# Reshaping a minibinder against a Brevundimonas blue light sensor protein

The target was a blue light sensor protein from Brevundimonas.

Target sequence: MPLHRAIYVSDAVGGAATSLLILAEILGESERNNRREGLTSALMRHGGQFLQIIEGRRTDVDRLMDRLRVDPRHENLRLLSDVAVSGRRFGDWPMILAELTPEAARLLNGEALDQLSPARAETLLALAVGIAPVPA

Starting binder sequence: DEEERFFRILRRFFYQMVRDFEDFLRFNPSGDDEPPRRFRRYWRRRLRFMSKVVEEFLEEQRERRRR

This is the structural model for those sequences.
Amino acid sequence: MPLHRAIYVSDAVGGAATSLLILAEILGESERNNRREGLTSALMRHGGQFLQIIEGRRTDVDRLMDRLRVDPRHENLRLLSDVAVSGRRFGDWPMILAELTPEAARLLNGEALDQLSPARAETLLALAVGIAPVPA
Amino acid sequence: DEEERFFRILRRFFYQMVRDFEDFLRFNPSGDDEPPRRFRRYWRRRLRFMSKVVEEFLEEQRERRRR
Repeated sequence: MPLHRAIYVSDAVGGAATSLLILAEILGESERNNRREGLTSALMRHGGQFLQIIEGRRTDVDRLMDRLRVDPRHENLRLLSDVAVSGRRFGDWPMILAELTPEAARLLNGEALDQLSPARAETLLALAVGIAPVPA
Repeated sequence: DEEERFFRILRRFFYQMVRDFEDFLRFNPSGDDEPPRRFRRYWRRRLRFMSKVVEEFLEEQRERRRR
């Protein structure tokens, strides 16, 4: 069965933009749901936006996207890419928080998360979680 | 009830971390050599994050009591 990798960005609503408790709640819920459905992912919150990469089977990714479209903790969900892949890159965990390390911050170079191309978004997330970058 | 929400979130996080550690031990039962560097980084990051969550909650509680 082919795997898919989707990257999306959204705008955090209210306390979801800054609260660590709300972020912890999102991470815990996402980890449980993703583990149940065989999804793996990385999530970054920065500048009032969420950037997430999701890997899994077509139908499981589609179900997650449907849930994300109605989640009141964010809005303006927009898909940066959704491509078939031969293997997972973020496959170690159902959900990992991608922290903006100094190295990742240098790559971001002051841009907002929604200004990134799909390739740069994937590279940023990989760098933030400690996965070696793949040359373009 | 914000306090109940906090403890519910903390409990879930704790259970998830315990499960991940048990899974790690199951797939590395020999205990020789290093746990994979990726698991150690993951585990440390989650502990650090939850520490920040706890600190933020405690500071909010202290601020609320000063009013």

All structures and binding effects described here came from prediction, and none was measured in a laboratory.

## Candidate 1: D20S

Put simply, D20S was predicted to make the binder stick more tightly. In the binder's first helix, D20 had formed a salt bridge with the target's R35, but it also sat near the like-charged E31. Serine gave up both and settled against the target's W93, while binder Y42 gained a hydrogen bond to E31 and binder R41 reached the target's G130. Removing an acid beside E31 may have been worth more than the salt bridge. This became the parent sequence.

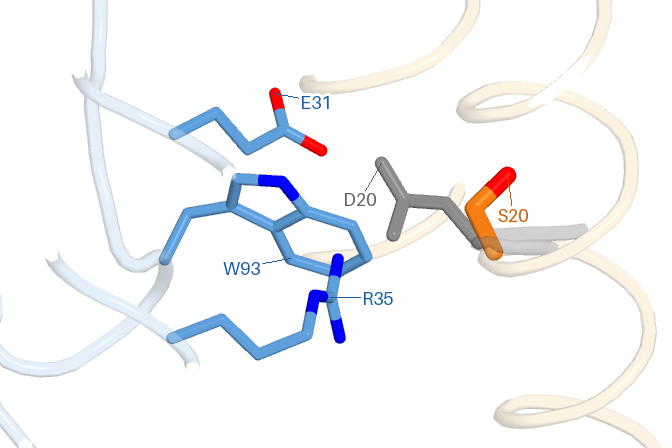
D20S with target E31, R35 and W93, showing the old side chain in gray, the new one in orange and target residues in blue. The close-ups each come from a single predicted structure, whose polar contacts are dashed; the discussion ignores those that don't recur across predictions.

## Candidate 2: R8H

R8H came out behind the parent sequence in the prediction. R8, on the first helix, had paired with the target's E25, whereas histidine found no lasting partner, and binder R5 slipped off the target's L21. Shorter and mostly uncharged, histidine was probably a poor substitute opposite a glutamate.

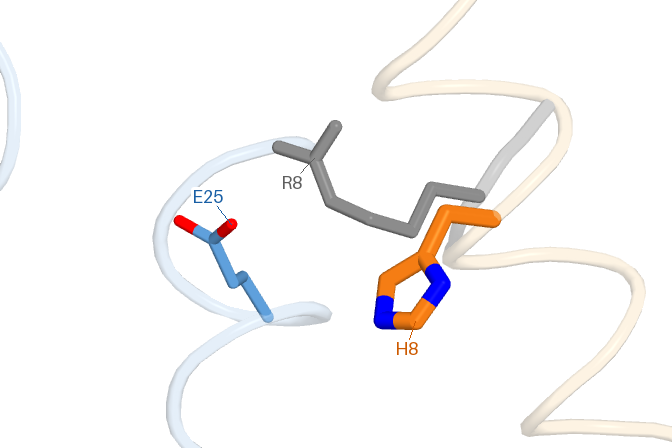
R8H on the binder, with target E25.

## Candidate 3: F39A, R45W, E56M

Together, F39A, R45W and E56M appeared to impair predicted binding severely. All lay on the second helix, where F39 had rested against the target's W93, R45 had touched I96 and hydrogen-bonded to the V129 backbone, and E56 had leaned on L20. The new binder could not be placed reliably, so there were no contacts to compare and no way to apportion the damage.

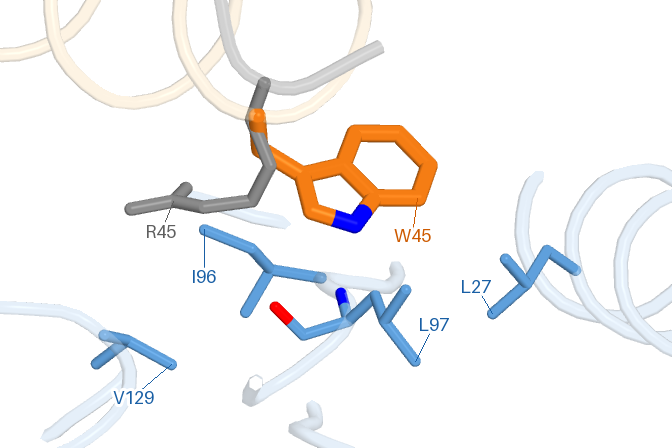
R45W on the binder, with target L27, I96, L97 and V129.

## Candidate 4: R12E

The R12E form was modelled as gripping about as tightly as the parent sequence. On the first helix, R12 had lain across the target's G28 and E29, forming a salt bridge with E29 but sitting close to the positive R32. Glutamate kept the G28 contact and paired with R32 instead. With both charges on offer here, one pairing seemingly replaced the other. The swap was not kept.

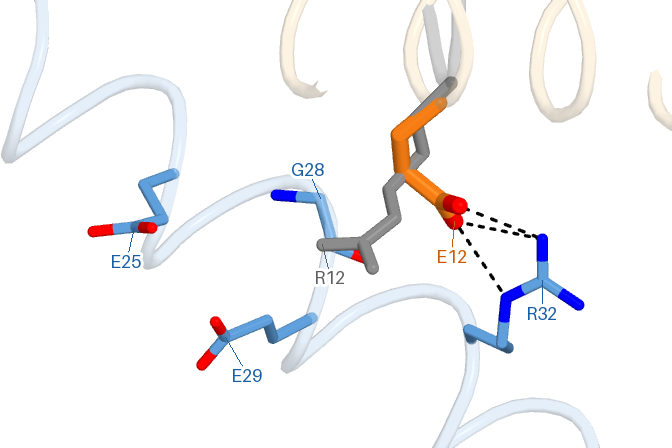
R12E on the binder, with target E25, G28, E29 and R32.

## Candidate 5: V53A

In terms of predicted binding, V53A was a step backward. V53, on the second helix, had nestled among the target's L20, L21 and A24, but alanine reached only L20. Binder R8 also lost its salt bridge to the target's E25. Valine's branched side chain probably filled this hydrophobic patch in a way a lone methyl group could not.

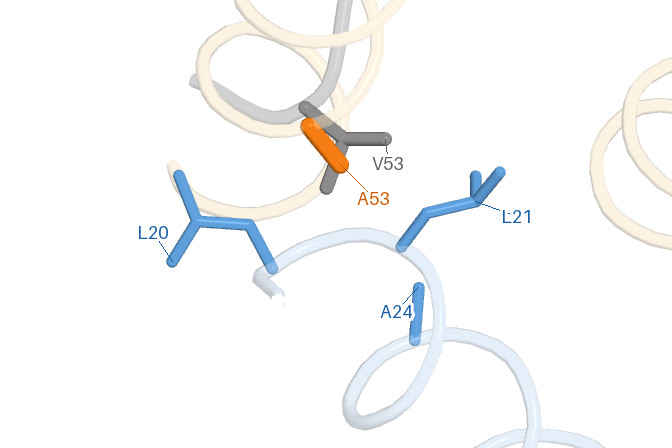
V53A on the binder, with target L20, L21 and A24.

## Candidate 6: F6L, S20I, V53I

Combining F6L, S20I and V53I was predicted to make the binder stick far less tightly, and no dependable arrangement of the complex emerged. Binder F6 had touched the target's L21, S20 had touched W93, and V53 had sat among L20, L21 and A24. The new side chains were all hydrophobic, so shape or crowding may have been the trouble, though no single swap could be blamed.

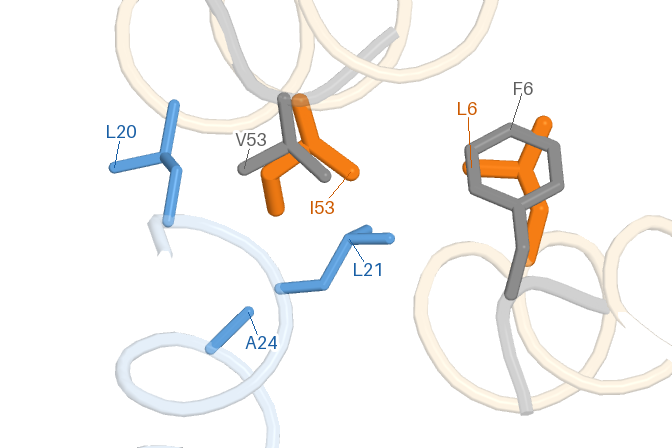
V53I and F6L on the binder, with target L20, L21 and A24.

## Candidate 7: R38K, V53I, E56P

With R38K, V53I and E56P, the computed result fell far behind the parent sequence, again without a trustworthy docked structure. On the second helix, R38 had hydrogen-bonded to the backbone of the target's D92, while V53 and E56 had both met L20. Proline may have distorted the helix there. V53I had also featured in candidate 6, which made it suspect, but it was never tried alone.

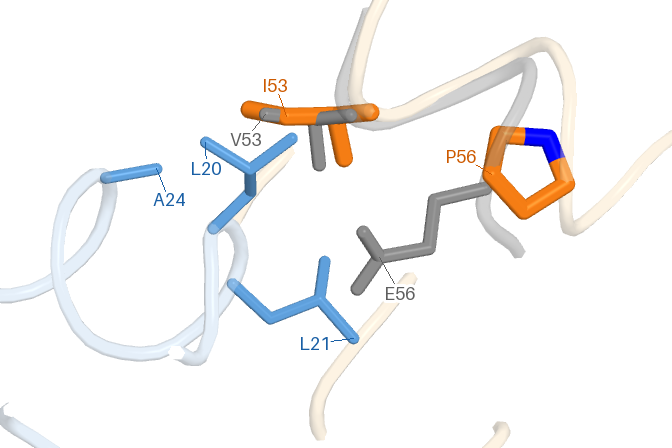
V53I and E56P on the binder, with target L20, L21 and A24.

## Candidate 8: F7L, I9V, R19A

As a group, F7L, I9V and R19A appeared to improve predicted binding. All were on the first helix. Position 7 had no steady contact before or after, and V9 met the target's L21, A24 and E25 just as isoleucine had. R19 had pressed against the target's R35, like charge against like, and alanine withdrew from it. Binder F49 also gained contact with the target's L20.

Relief of repulsion was a plausible explanation, but no swap was isolated. All three joined D20S in the new parent sequence.

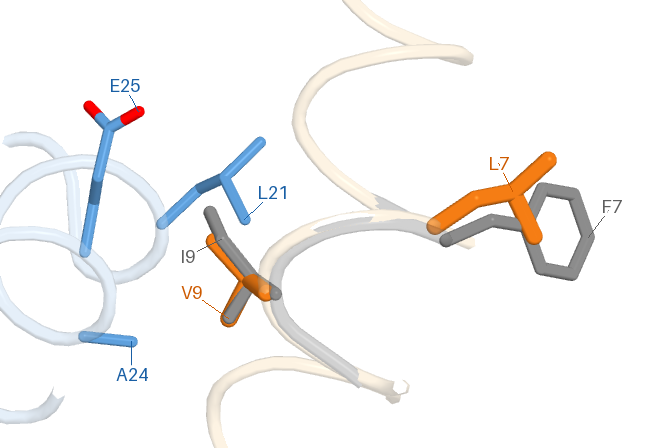
I9V and F7L on the binder, with target L21, A24 and E25.

## Candidate 9: R12E, Y42R, L47R

The form carrying R12E, Y42R and L47R was expected to grip less tightly than the parent sequence. Binder E12 again paired with the target's R32, and position 47 stayed off the interface. On the second helix, Y42 had hydrogen-bonded to the target's E31 and lain against W93. Arginine kept the W93 contact and formed a salt bridge with E31, but brought its charge near R35. Since R12E had been neutral earlier, suspicion leaned toward the other swaps.

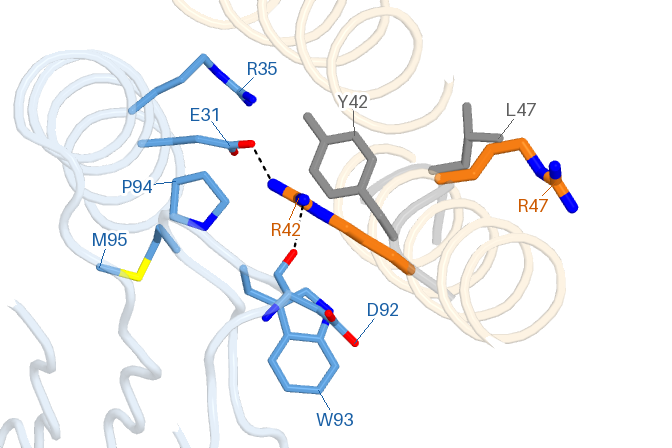
Y42R and L47R on the binder, with target E31, R35, D92, W93, P94 and M95.

## Candidate 10: R41A

For predicted binding, R41A was a loss. From the second helix, R41 had reached the target's G130 and hydrogen-bonded to its backbone, and alanine could do neither. Binder Y42 shifted toward the target's M95 and I96, and binder S20 left W93. The long arginine may have tethered this edge of the interface and kept its neighbours in position.

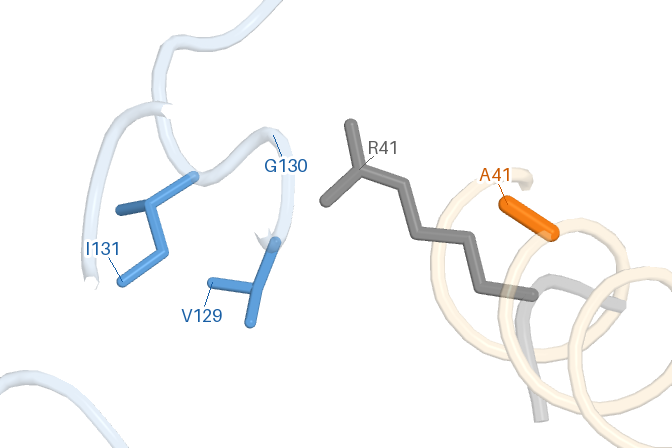
R41A on the binder, with target V129, G130 and I131.

## Candidate 11: Y42R

On its own, Y42R was predicted to make the binder stick less tightly. This time the arginine left the target's E31, lying along D92, W93 and I96 and forming a salt bridge with D92. Binder R41 lost its hold on the target's G130. Here, as in candidate 9, a new salt bridge apparently could not replace a tyrosine that offered both a ring to W93 and an uncharged hydrogen bond to E31.

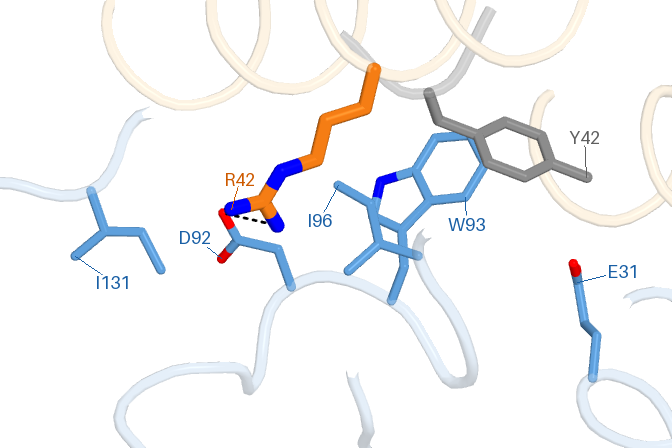
Y42R on the binder, with target E31, D92, W93, I96 and I131.

## Candidate 12: E2M, Y42W, E56A

The combination of E2M, Y42W and E56A finished far behind the parent sequence in the prediction. Binder position 2 only grazed the target's L21 either way. W42 touched the target's W93 and I96 but lost E31, and A56 gave up glutamate's hydrogen bond to the L20 backbone, scarcely reaching that residue. Binder R5 and R8 also lost contacts with the target's E25. The interface seemed to loosen in several places, with no one swap clearly responsible.

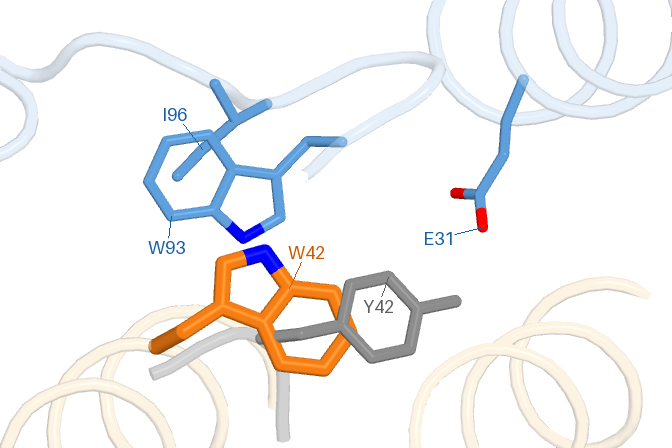
Y42W on the binder, with target E31, W93 and I96.

## Candidate 13: R41E

R41E appeared to weaken modelled binding. Like alanine before it, glutamate made no lasting contact, the link to the target's G130 vanished, and binder Y42 drifted toward M95 and I96. Glutamate cannot donate a hydrogen bond to a backbone carbonyl, so the two results suggested that this position needed both reach and a donor.

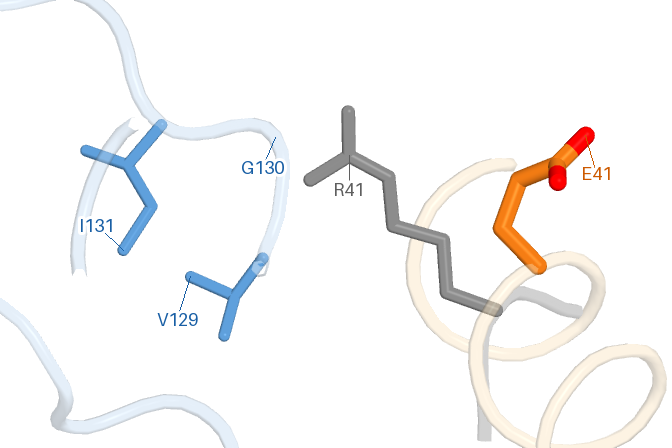
R41E on the binder, with target V129, G130 and I131.

## Candidate 14: R46P, R48E, M50T

The R46P, R48E and M50T form was predicted to grip far less tightly, and its placement on the target was too uncertain to interpret. Binder R46 had formed a salt bridge with the target's E31, while R48 and M50 had only brushed E99 and A24, respectively. Proline removed that bridge's positive partner and could have broken the second helix, while E48 may have repelled E99. These effects could not be separated.

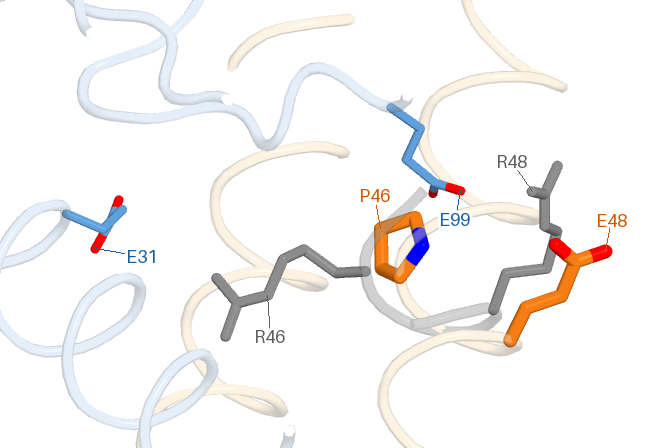
R46P and R48E on the binder, with target E31 and E99.

## Candidate 15: K52R

In terms of predicted binding, K52R was neither a clear gain nor a clear loss. K52, on the second helix, had only skimmed the target's L20 and E99, whereas arginine formed a salt bridge with E99. A pairing at the rim may earn little because water competes for both charges. The parent sequence kept its lysine.

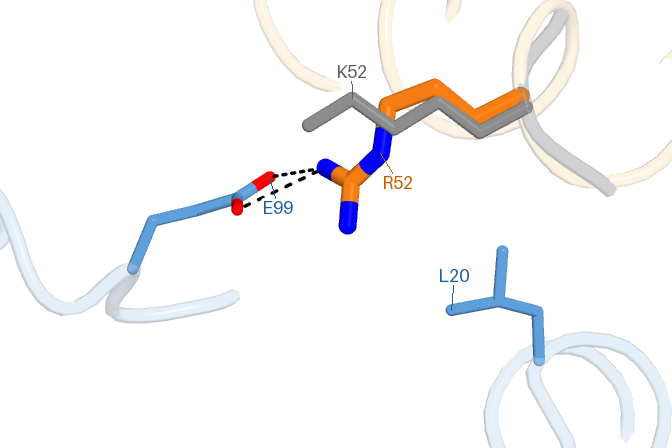
K52R on the binder, with target L20 and E99.

## Candidate 16: D23Y, R38V, Y42L

Taken together, D23Y, R38V and Y42L were expected to make the binder stick less tightly. Binder D23 had been at the fringe of the target's R35, and tyrosine found no partner. V38 traded the target's D92 for I131, while L42 lay against W93, I96 and V129 with no means of hydrogen-bonding to E31. The added hydrophobic contact apparently did not compensate, although the loss could not be pinned on position 42 alone.

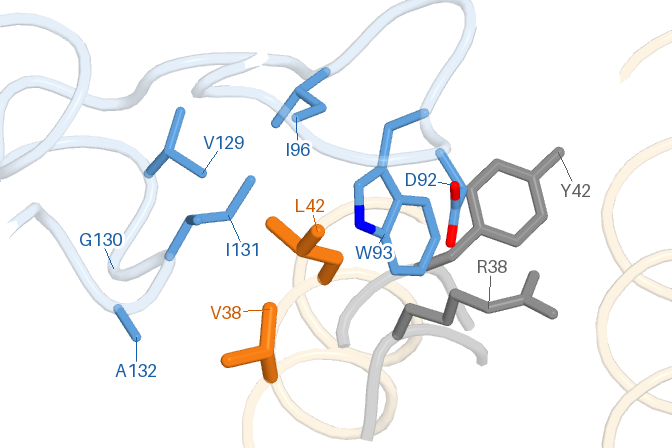
Y42L and R38V on the binder, with target D92, W93, I96, V129, G130, I131 and A132.

## Candidate 17: V9N

V9N landed far behind the parent sequence in the prediction, which yielded no credible binding arrangement. V9, on the first helix, had fitted against the target's L21, A24 and E25. Isoleucine had made the same contacts, so the likely problem was a polar amide, costly to strip of water, facing a largely nonpolar patch.

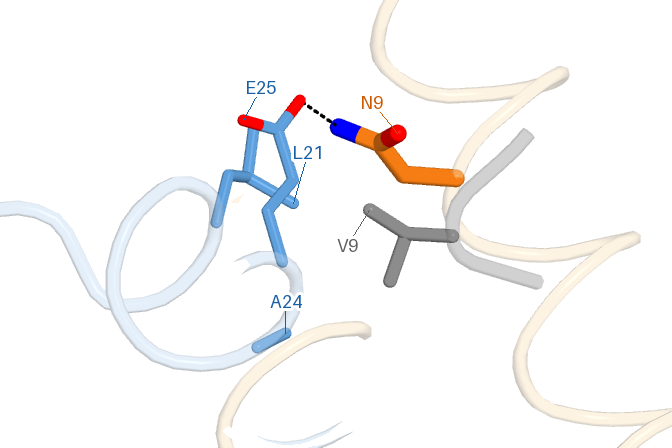
V9N on the binder, with target L21, A24 and E25.

## Candidate 18: F39D

F39D appeared to impair computed binding. F39, on the second helix, had rested against the target's W93, and aspartate made no steady contact. Binder S20 also lost W93, and binder R41 no longer lay against the target's G130. A small, charged side chain probably could not provide the broad surface that phenylalanine had offered the tryptophan.

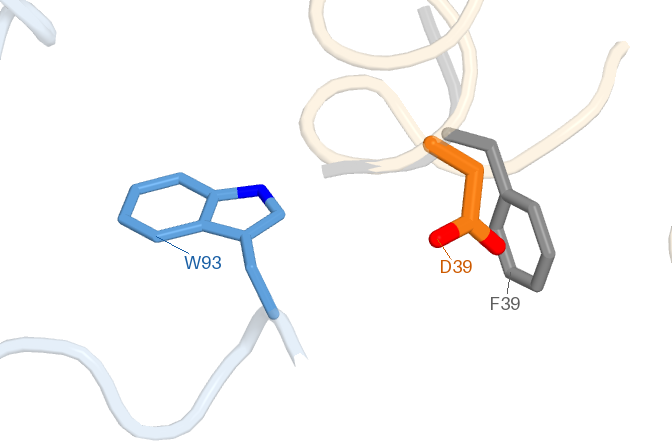
F39D on the binder, with target W93.

## What this target wants from a binder

The best design was candidate 8, carrying F7L, I9V, R19A and D20S. It was predicted to bind better than the starting binder, with a confidently modelled interface.

Final binder sequence: DEEERFLRVLRRFFYQMVASFEDFLRFNPSGDDEPPRRFRRYWRRRLRFMSKVVEEFLEEQRERRRR

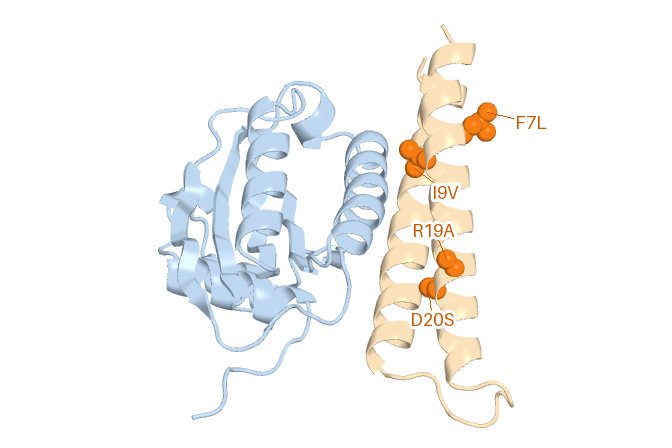
The final complex, with the target in pale blue, the binder in pale orange and side chains that differ from the start as orange spheres.

The predictions favored well-fitted hydrophobic side chains against the target's helix around L20, L21 and A24. That meant valine or isoleucine at binder position 9 and valine at 53, alongside F6 and F49. F49 also reached the target's L23, L27 and L97, but was never varied. Around the target's W93, the preference was for phenylalanine at 39 and tyrosine at 42, whose hydroxyl reached E31.

Among polar contacts, the predictions favored arginine at binder position 8 for the target's E25 and at 41 for the G130 backbone. Binder R38, R45, R46 and E56 also carried the interface, though they were changed only in combinations. Near the target's adjacent E31 and R35, small neutral residues did well: serine at binder position 20 and, less certainly, alanine at 19. Position 12 accepted either charge, and 52 took lysine or arginine.

The predictions argued against polar residues at 9 or 39, shrinking 53, replacing R41 or Y42 and, more tentatively, putting proline in the second helix. A new salt bridge was not enough to improve predicted binding; preserving the hydrophobic fit while avoiding like-charge encounters looked the better guide.